# Mutating a minibinder against a NUDIX domain-containing protein

The target was a NUDIX domain-containing protein from the Bacteroidota/Chlorobiota group: MKKLIDAYIYRESSNEIEFLILQRAKDRIYADQWRMVGGKVKQNEEYAHAALREIEEEVQLRPSFFWVVPSINTFFEDKTNQILHIPAFAAKAPGTFSPILDDEHKRYKWIHISEVSDYIFWPEQQRLMVLIANIVEKKQIVSEWIIKY

The starting design was a 66-residue minibinder: NREIKRAIAGLEKLEEKLQSAIRKYVKLGKSGKMPPAVAQRIIKKLQVISAGVPDAIRALERLLAQ

Modelled complex:
Amino acid sequence: MKKLIDAYIYRESSNEIEFLILQRAKDRIYADQWRMVGGKVKQNEEYAHAALREIEEEVQLRPSFFWVVPSINTFFEDKTNQILHIPAFAAKAPGTFSPILDDEHKRYKWIHISEVSDYIFWPEQQRLMVLIANIVEKKQIVSEWIIKY
Amino acid sequence: NREIKRAIAGLEKLEEKLQSAIRKYVKLGKSGKMPPAVAQRIIKKLQVISAGVPDAIRALERLLAQ
Repeated sequence: MKKLIDAYIYRESSNEIEFLILQRAKDRIYADQWRMVGGKVKQNEEYAHAALREIEEEVQLRPSFFWVVPSINTFFEDKTNQILHIPAFAAKAPGTFSPILDDEHKRYKWIHISEVSDYIFWPEQQRLMVLIANIVEKKQIVSEWIIKY
Repeated sequence: NREIKRAIAGLEKLEEKLQSAIRKYVKLGKSGKMPPAVAQRIIKKLQVISAGVPDAIRALERLLAQ
């Protein structure tokens, strides 16, 4: 069974939250599409470890704050006849953070929640970004969601 | 509005080149072909320039939305 994670990297300023999205390089699968950090969970790897590894590999961030989002991206994939359950993690970047991208991505952008539908086409990912923004803006992160690493 | 779109496209190309250059200096520092401290100083200067590019693009995109 394919095991995946998505990591939603965000930053805060003056009661606003922005999300980091990456544009795929032309010579990669899904060329020119915008996405958040994510990838496959390796054999014998914990989901949270995979999220932190992908964050480091794709943008070279050590998050200042890291937590599990209390909702999962679940969908049916007809091509493989599988229901996928993709855990979501949220990672706070410091305001001075500048990504260093791997060779699978060519650009990055910080987007406000009002712009999400212009770049992110999957409805469950849009919903999760809105959920994260609401939780963070209302300061409602529960201690049990926080991941110390 | 064509001029604004062309400026945005130019800035997008610049961002790609900045990221490629940053990756180059990361490799040079890690391989020892360049002293790591020198590579890191160059990377930080390129990152300052790079951080301004998305903000410039956003400002131009807001003009198109008016």

The site centred on a target loop (Ser98 to His105) and the following strand (Lys106 to Trp110). The binder's first helix set Glu12, Glu15 and Glu16 against target Arg107, while its Gln19, Ile22, Arg23 and Val26 lay along the loop. The second helix reached target Ser98 through Gln47, and target Trp110 and Glu115 through Arg58.

All structures and binding effects were computed rather than measured. Each variant was made from, and compared with, the baseline, the best binder design so far.

Variant 1. For Pro54Leu, predicted binding was about the same. Proline, on the second helix, had no steady target contact, whereas leucine rested against target Tyr108. This added hydrophobic contact was not enough to replace the baseline.

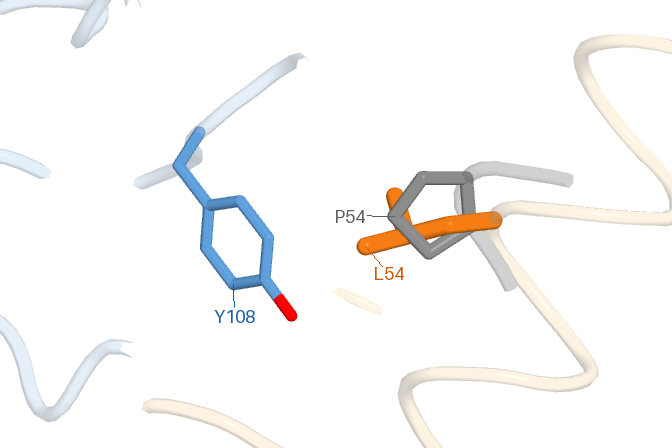
Pro54Leu beside target Tyr108, with the old side chain gray, the new one orange and the target's residues blue. Dashes in these pictures mark polar contacts in a single prediction; the text counts only contacts that most of the models share.

Variant 2. The predicted outcome of Arg58Tyr/Glu61Trp was a loss of affinity. Arg58 had hydrogen-bonded to the backbone of target Trp110 and formed a salt bridge with target Glu115, while Glu61 had grazed target Tyr119. The variant could not be placed reliably. Removing the positive charge was a plausible cause, although neither mutation was tested alone.

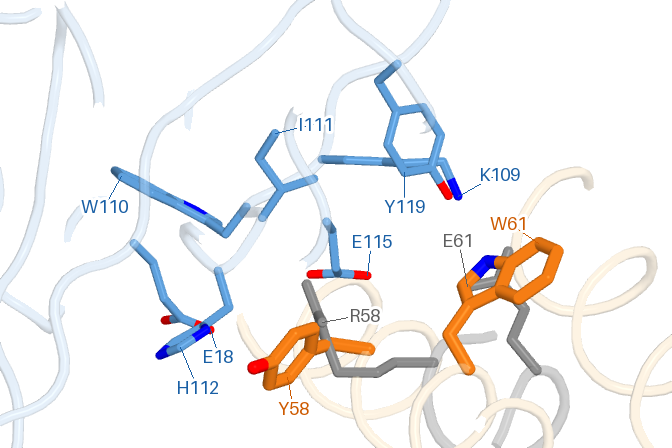
Arg58Tyr/Glu61Trp near target Trp110, Glu115 and Tyr119.

Variant 3. Glu3Arg/Ser50Thr was roughly neutral for computed affinity. Neither residue at position 3 engaged the target steadily, and threonine at 50 brushed target Tyr108 as serine had. Binder Glu15 and Arg23 gained hydrogen bonds to the target backbone, but the baseline was retained.

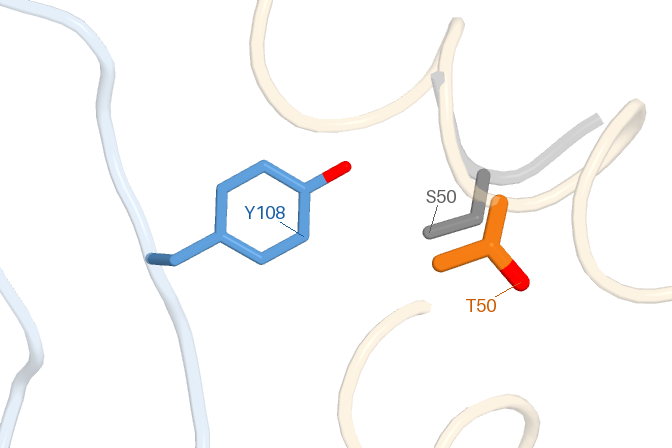
Ser50Thr beside target Tyr108.

Variant 4. Ile22Glu weakened predicted binding. Isoleucine, on the first helix, had lain against target Ile100, and the variant gave no dependable model of the complex. A carboxylate was probably a poor partner for this hydrophobic side chain.

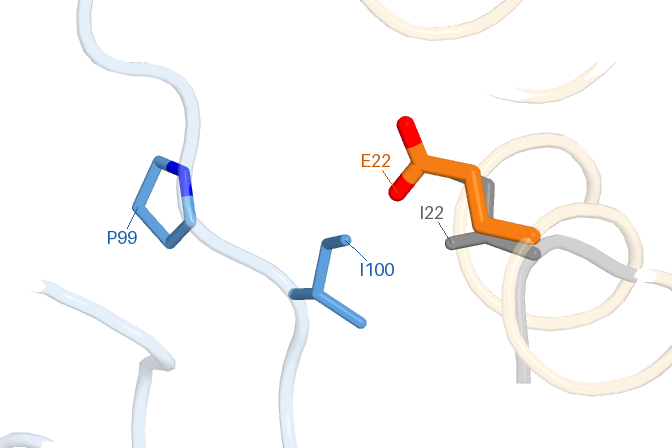
Ile22Glu beside target Pro99 and Ile100.

Variant 5. Glu16Asp was modelled as a worse binder, of uncertain placement. Glutamate had contacted target Lys106 and Arg107, forming a salt bridge with the lysine. Aspartate keeps the charge but is one methylene shorter, which suggested that reach mattered here.

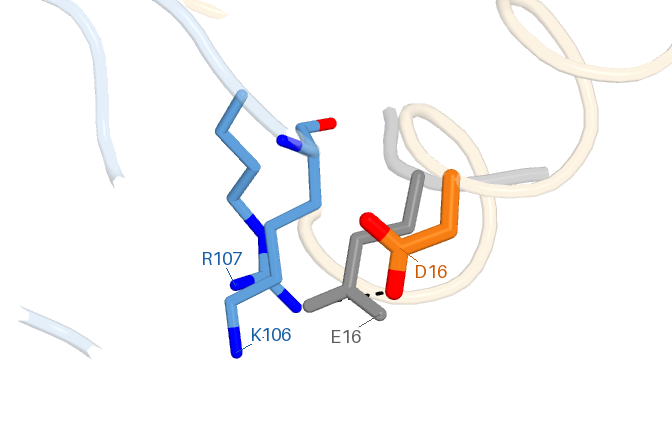
Glu16Asp beside target Lys106 and Arg107.

Variant 6. The computed consequence of Glu15Trp was less favorable complex formation. Glutamate had rested against target Arg107, and no clear binding mode emerged with tryptophan. The large indole may have been hard to accommodate beside the strand.

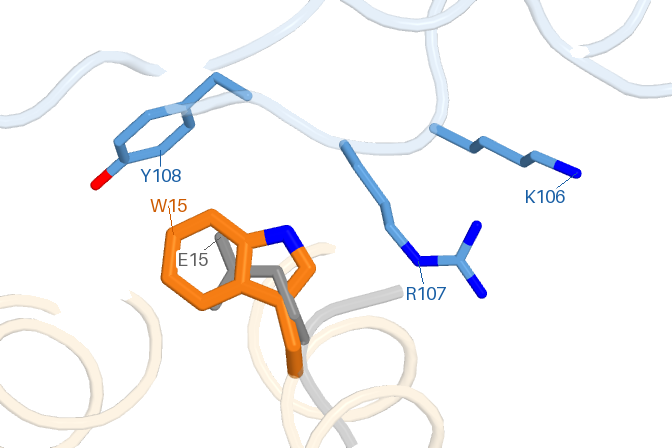
Glu15Trp near target Lys106, Arg107 and Tyr108.

Variant 7. With Ile43Val, binding was expected to persist essentially unchanged. Isoleucine, on the second helix, had only skimmed target Ile100, and the smaller valine made no lasting contact. The position appeared peripheral, and the mutation was not kept.

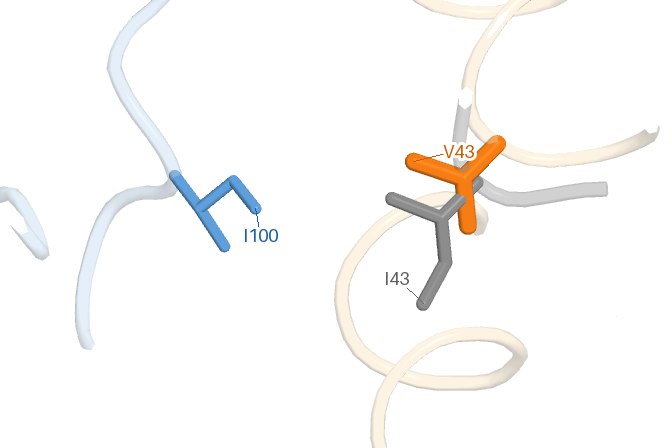
Ile43Val near target Ile100.

Variant 8. The prediction for Arg58Lys was little change in affinity. Lysine preserved the bonds to target Glu115 and the Trp110 backbone, and added a salt bridge with target Glu18. Either cation apparently suited this acidic patch, and the baseline kept arginine.

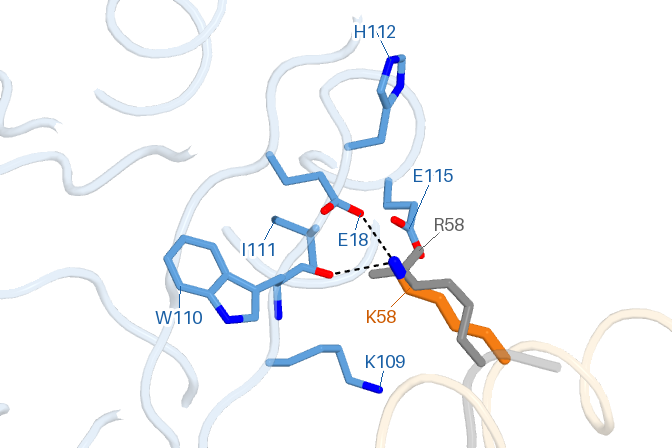
Arg58Lys near target Glu18, Trp110 and Glu115.

Variant 9. Pro54Val greatly enhanced predicted affinity and entered the baseline. Valine packed against target Tyr108, where proline had made no steady contact. Binder Gln19, Arg23 and Gln47 gained hydrogen bonds to the target loop, although some contacts were lost, including the Glu16 salt bridge to target Lys106. Since leucine had also reached the tyrosine without benefit, valine's compact, branched shape may have seated the helices better.

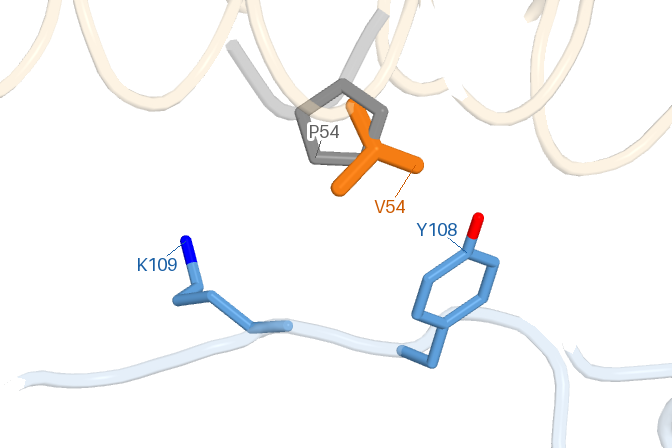
Pro54Val beside target Tyr108 and Lys109.

Variant 10. Glu12Asp/Gln19Ile sharply weakened modelled binding and left the binder's position unresolved. Glu12 had contacted target Arg107, and Gln19 had hydrogen-bonded to the backbone of target Pro99 and Leu101. An isoleucine side chain cannot make such bonds and aspartate has less reach, so either mutation could have contributed.

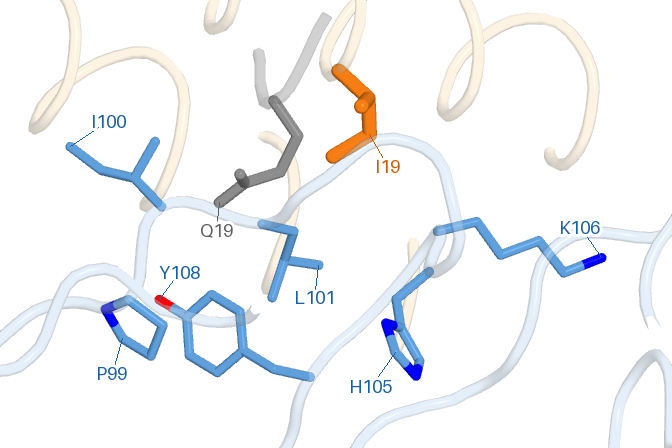
Gln19Ile near target Pro99, Ile100 and Leu101.

Variant 11. Ser50Asp was predicted to be a far better binder and became the baseline. Serine had only grazed target Ser98 and Tyr108, whereas aspartate hydrogen-bonded to the tyrosine. A carboxylate is a good acceptor for a phenolic hydroxyl, which probably helped. Binder Glu15 also bonded to the target Tyr108 backbone and replaced Glu16 in a salt bridge with target Arg107.

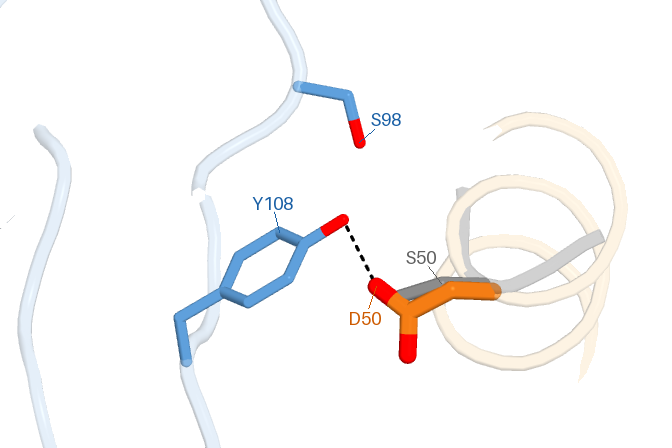
Ser50Asp beside target Ser98 and Tyr108.

Variant 12. Glu15Gln/Val54Pro brought a large computed loss in binding. Glutamine kept the bond to the target Tyr108 backbone but exchanged the salt bridge with target Arg107 for a hydrogen bond. Proline, like valine, contacted the tyrosine. Variant 9 made this reversion a likely contributor, perhaps because proline distorts helices, but the two effects were not separated.

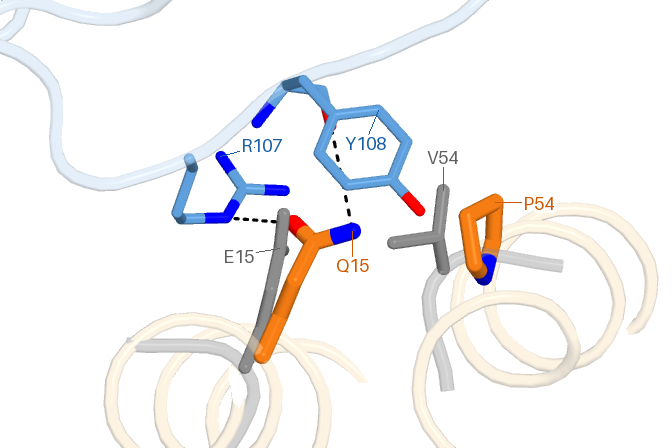
Glu15Gln/Val54Pro beside target Arg107 and Tyr108.

Variant 13. For Glu15His/Ile22Leu, predicted binding improved, and both mutations were carried forward. Histidine gave up the salt bridge but lay against both target Arg107 and Tyr108, keeping the hydrogen bond to the latter's backbone. Binder Glu16 regained its salt bridge to that arginine, and leucine covered target Ile100 as isoleucine had. Neither mutation could be credited alone.

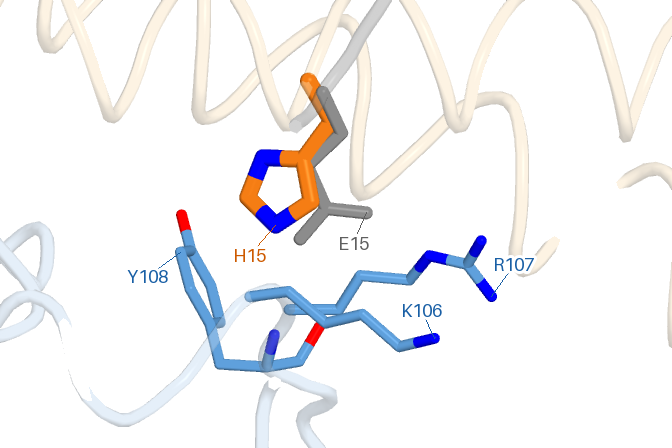
Glu15His near target Lys106, Arg107 and Tyr108.

Variant 14. The predicted outcome of Gln47Leu/Asp55Asn was no appreciable change in affinity. Leucine retained glutamine's packing against target Ser98 and Ile100 without its hydrogen bonds, and position 55 lost a marginal contact with target Arg11. Binder Asp50 also lost its bond to target Tyr108. The contacts did not explain why these losses were tolerated, and the baseline stood.

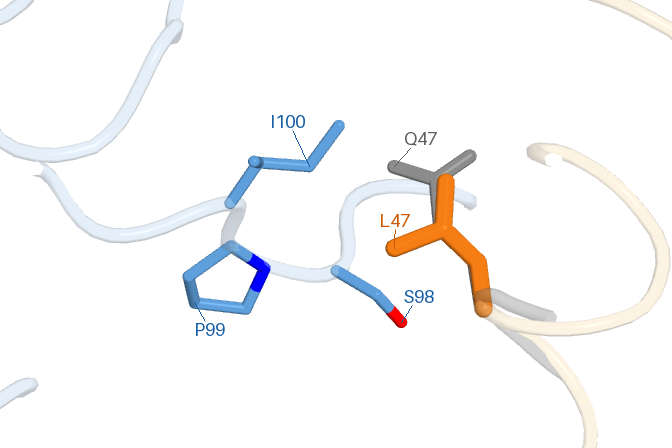
Gln47Leu beside target Ser98, Pro99 and Ile100.

Variant 15. Glu12Ile/His15Arg greatly reduced computed affinity and yielded no trustworthy complex. Both original residues had contacted target Arg107, Glu12 through a salt bridge. Removing an acid while adding a cation plausibly made the first helix repel this basic part of the target.

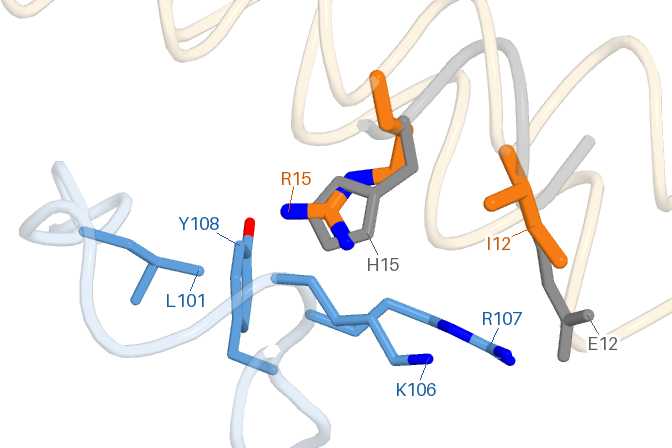
Glu12Ile/His15Arg near target Lys106, Arg107 and Tyr108.

Variant 16. Glu61Met/Arg62Leu weakened predicted binding. Near the end of the second helix, Glu61 had formed a salt bridge with target Lys109, and Arg62 with target Glu18 and Glu115. Methionine only brushed target Lys109 and Tyr119, and leucine found no steady partner. This charged edge of the site appeared to prefer complementary charges.

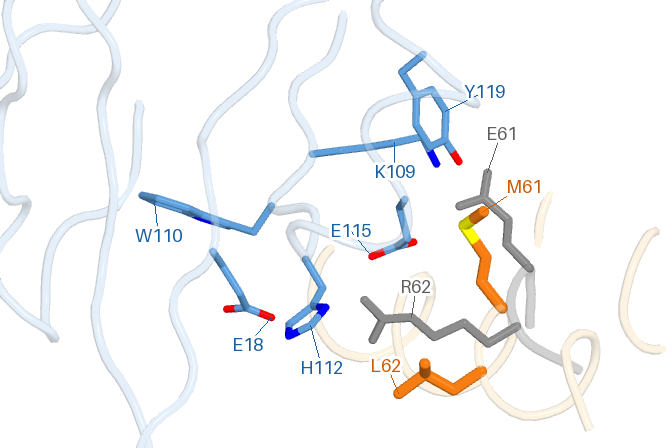
Glu61Met/Arg62Leu near target Glu18, Lys109, Glu115 and Tyr119.

Variant 17. Gln19Tyr was modelled as a far worse binder. Tyrosine still bonded to the backbone of target Pro99 and Leu101 and added contact with target Tyr108. However, the binder shifted, gaining polar contacts elsewhere while its Glu12 and His15 lost their packing against target Arg107. The ring may have fitted only at the expense of the first helix's hold on the strand.

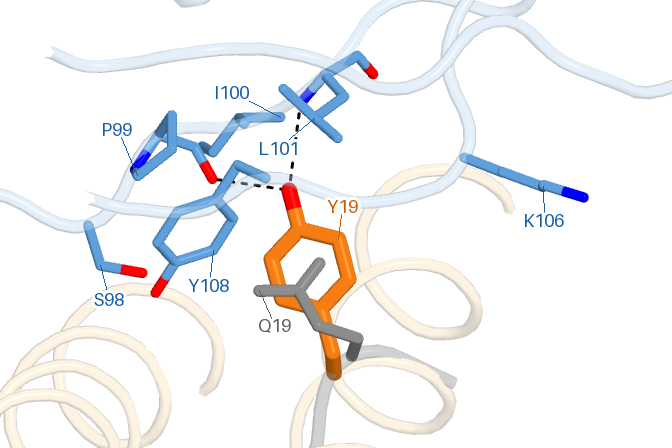
Gln19Tyr near target Pro99, Leu101 and Tyr108, with the old binder superimposed on the new pose.

Variant 18. The computed consequence of Gln19Arg/Leu22Phe was a large loss of affinity, with no reliable placement. Gln19 had bonded to the target loop's backbone, and Leu22 had rested on target Ile100. Two larger side chains may have crowded the loop, although their separate effects were unknown.

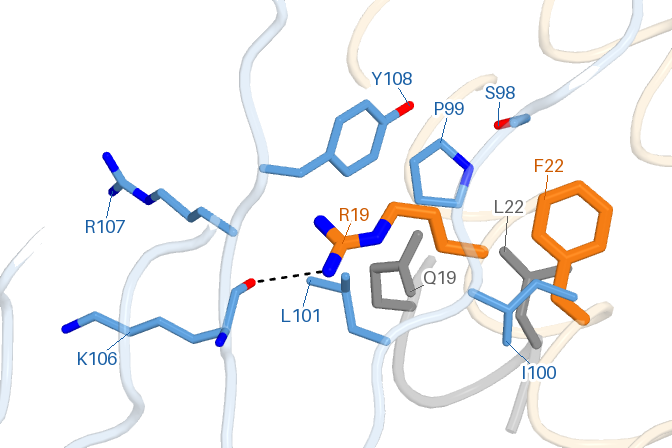
Gln19Arg/Leu22Phe near target Pro99, Ile100 and Leu101.

Variant 19. For Ala51Leu, predicted binding deteriorated. Alanine, on the second helix, had lightly touched target Ser98 and Tyr108. Leucine added only glancing contacts with target Arg11, Thr96 and Phe97, while binder Arg58 lost a hydrogen bond to target Tyr119 and Arg62 a salt bridge to target Glu115. The extra bulk may have nudged the helix away.

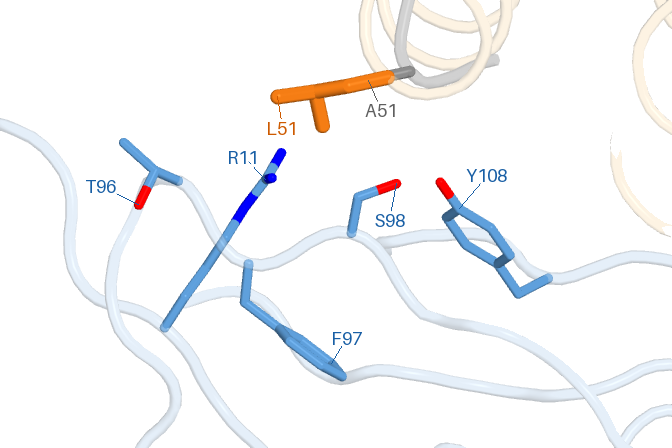
Ala51Leu near target Arg11, Thr96, Phe97, Ser98 and Tyr108.

The best design was variant 13, which carried Glu15His/Ile22Leu/Ser50Asp/Pro54Val and was predicted to bind far better than the starting design: NREIKRAIAGLEKLHEKLQSALRKYVKLGKSGKMPPAVAQRIIKKLQVIDAGVVDAIRALERLLAQ

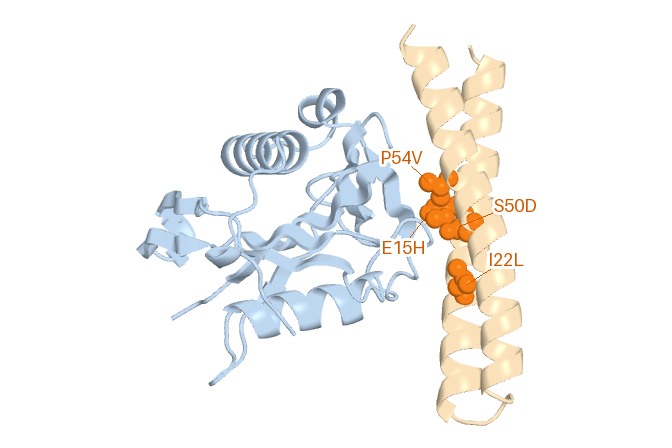
The final complex, with the target pale blue, the binder pale orange and the side chains that differ from the start as orange spheres.

The predictions favored a binder that engaged target Tyr108 from both helices. The clearest gains came from compact, hydrophobic Val54 and the hydrogen-bond acceptor Asp50, with a further gain from His15 and Leu22 together. Along the target loop, they favored glutamine at binder position 19 to bond to the backbone and an aliphatic residue at 22 to cover target Ile100. Around this centre, they favored complementary charges: binder glutamates at 12, 16 and 61 facing the basic strand, and cations at 58 and 62 facing target Glu18 and Glu115.

The models disfavored a negative charge at binder position 22, a shorter acid at 16, and the bulk of tryptophan at 15, tyrosine at 19 or leucine at 51. Paired mutations that replaced salt-bridging residues with hydrophobic ones also fared poorly. Added contacts alone did not ensure better predicted binding, so each side chain had to be judged by its effect on the whole interface.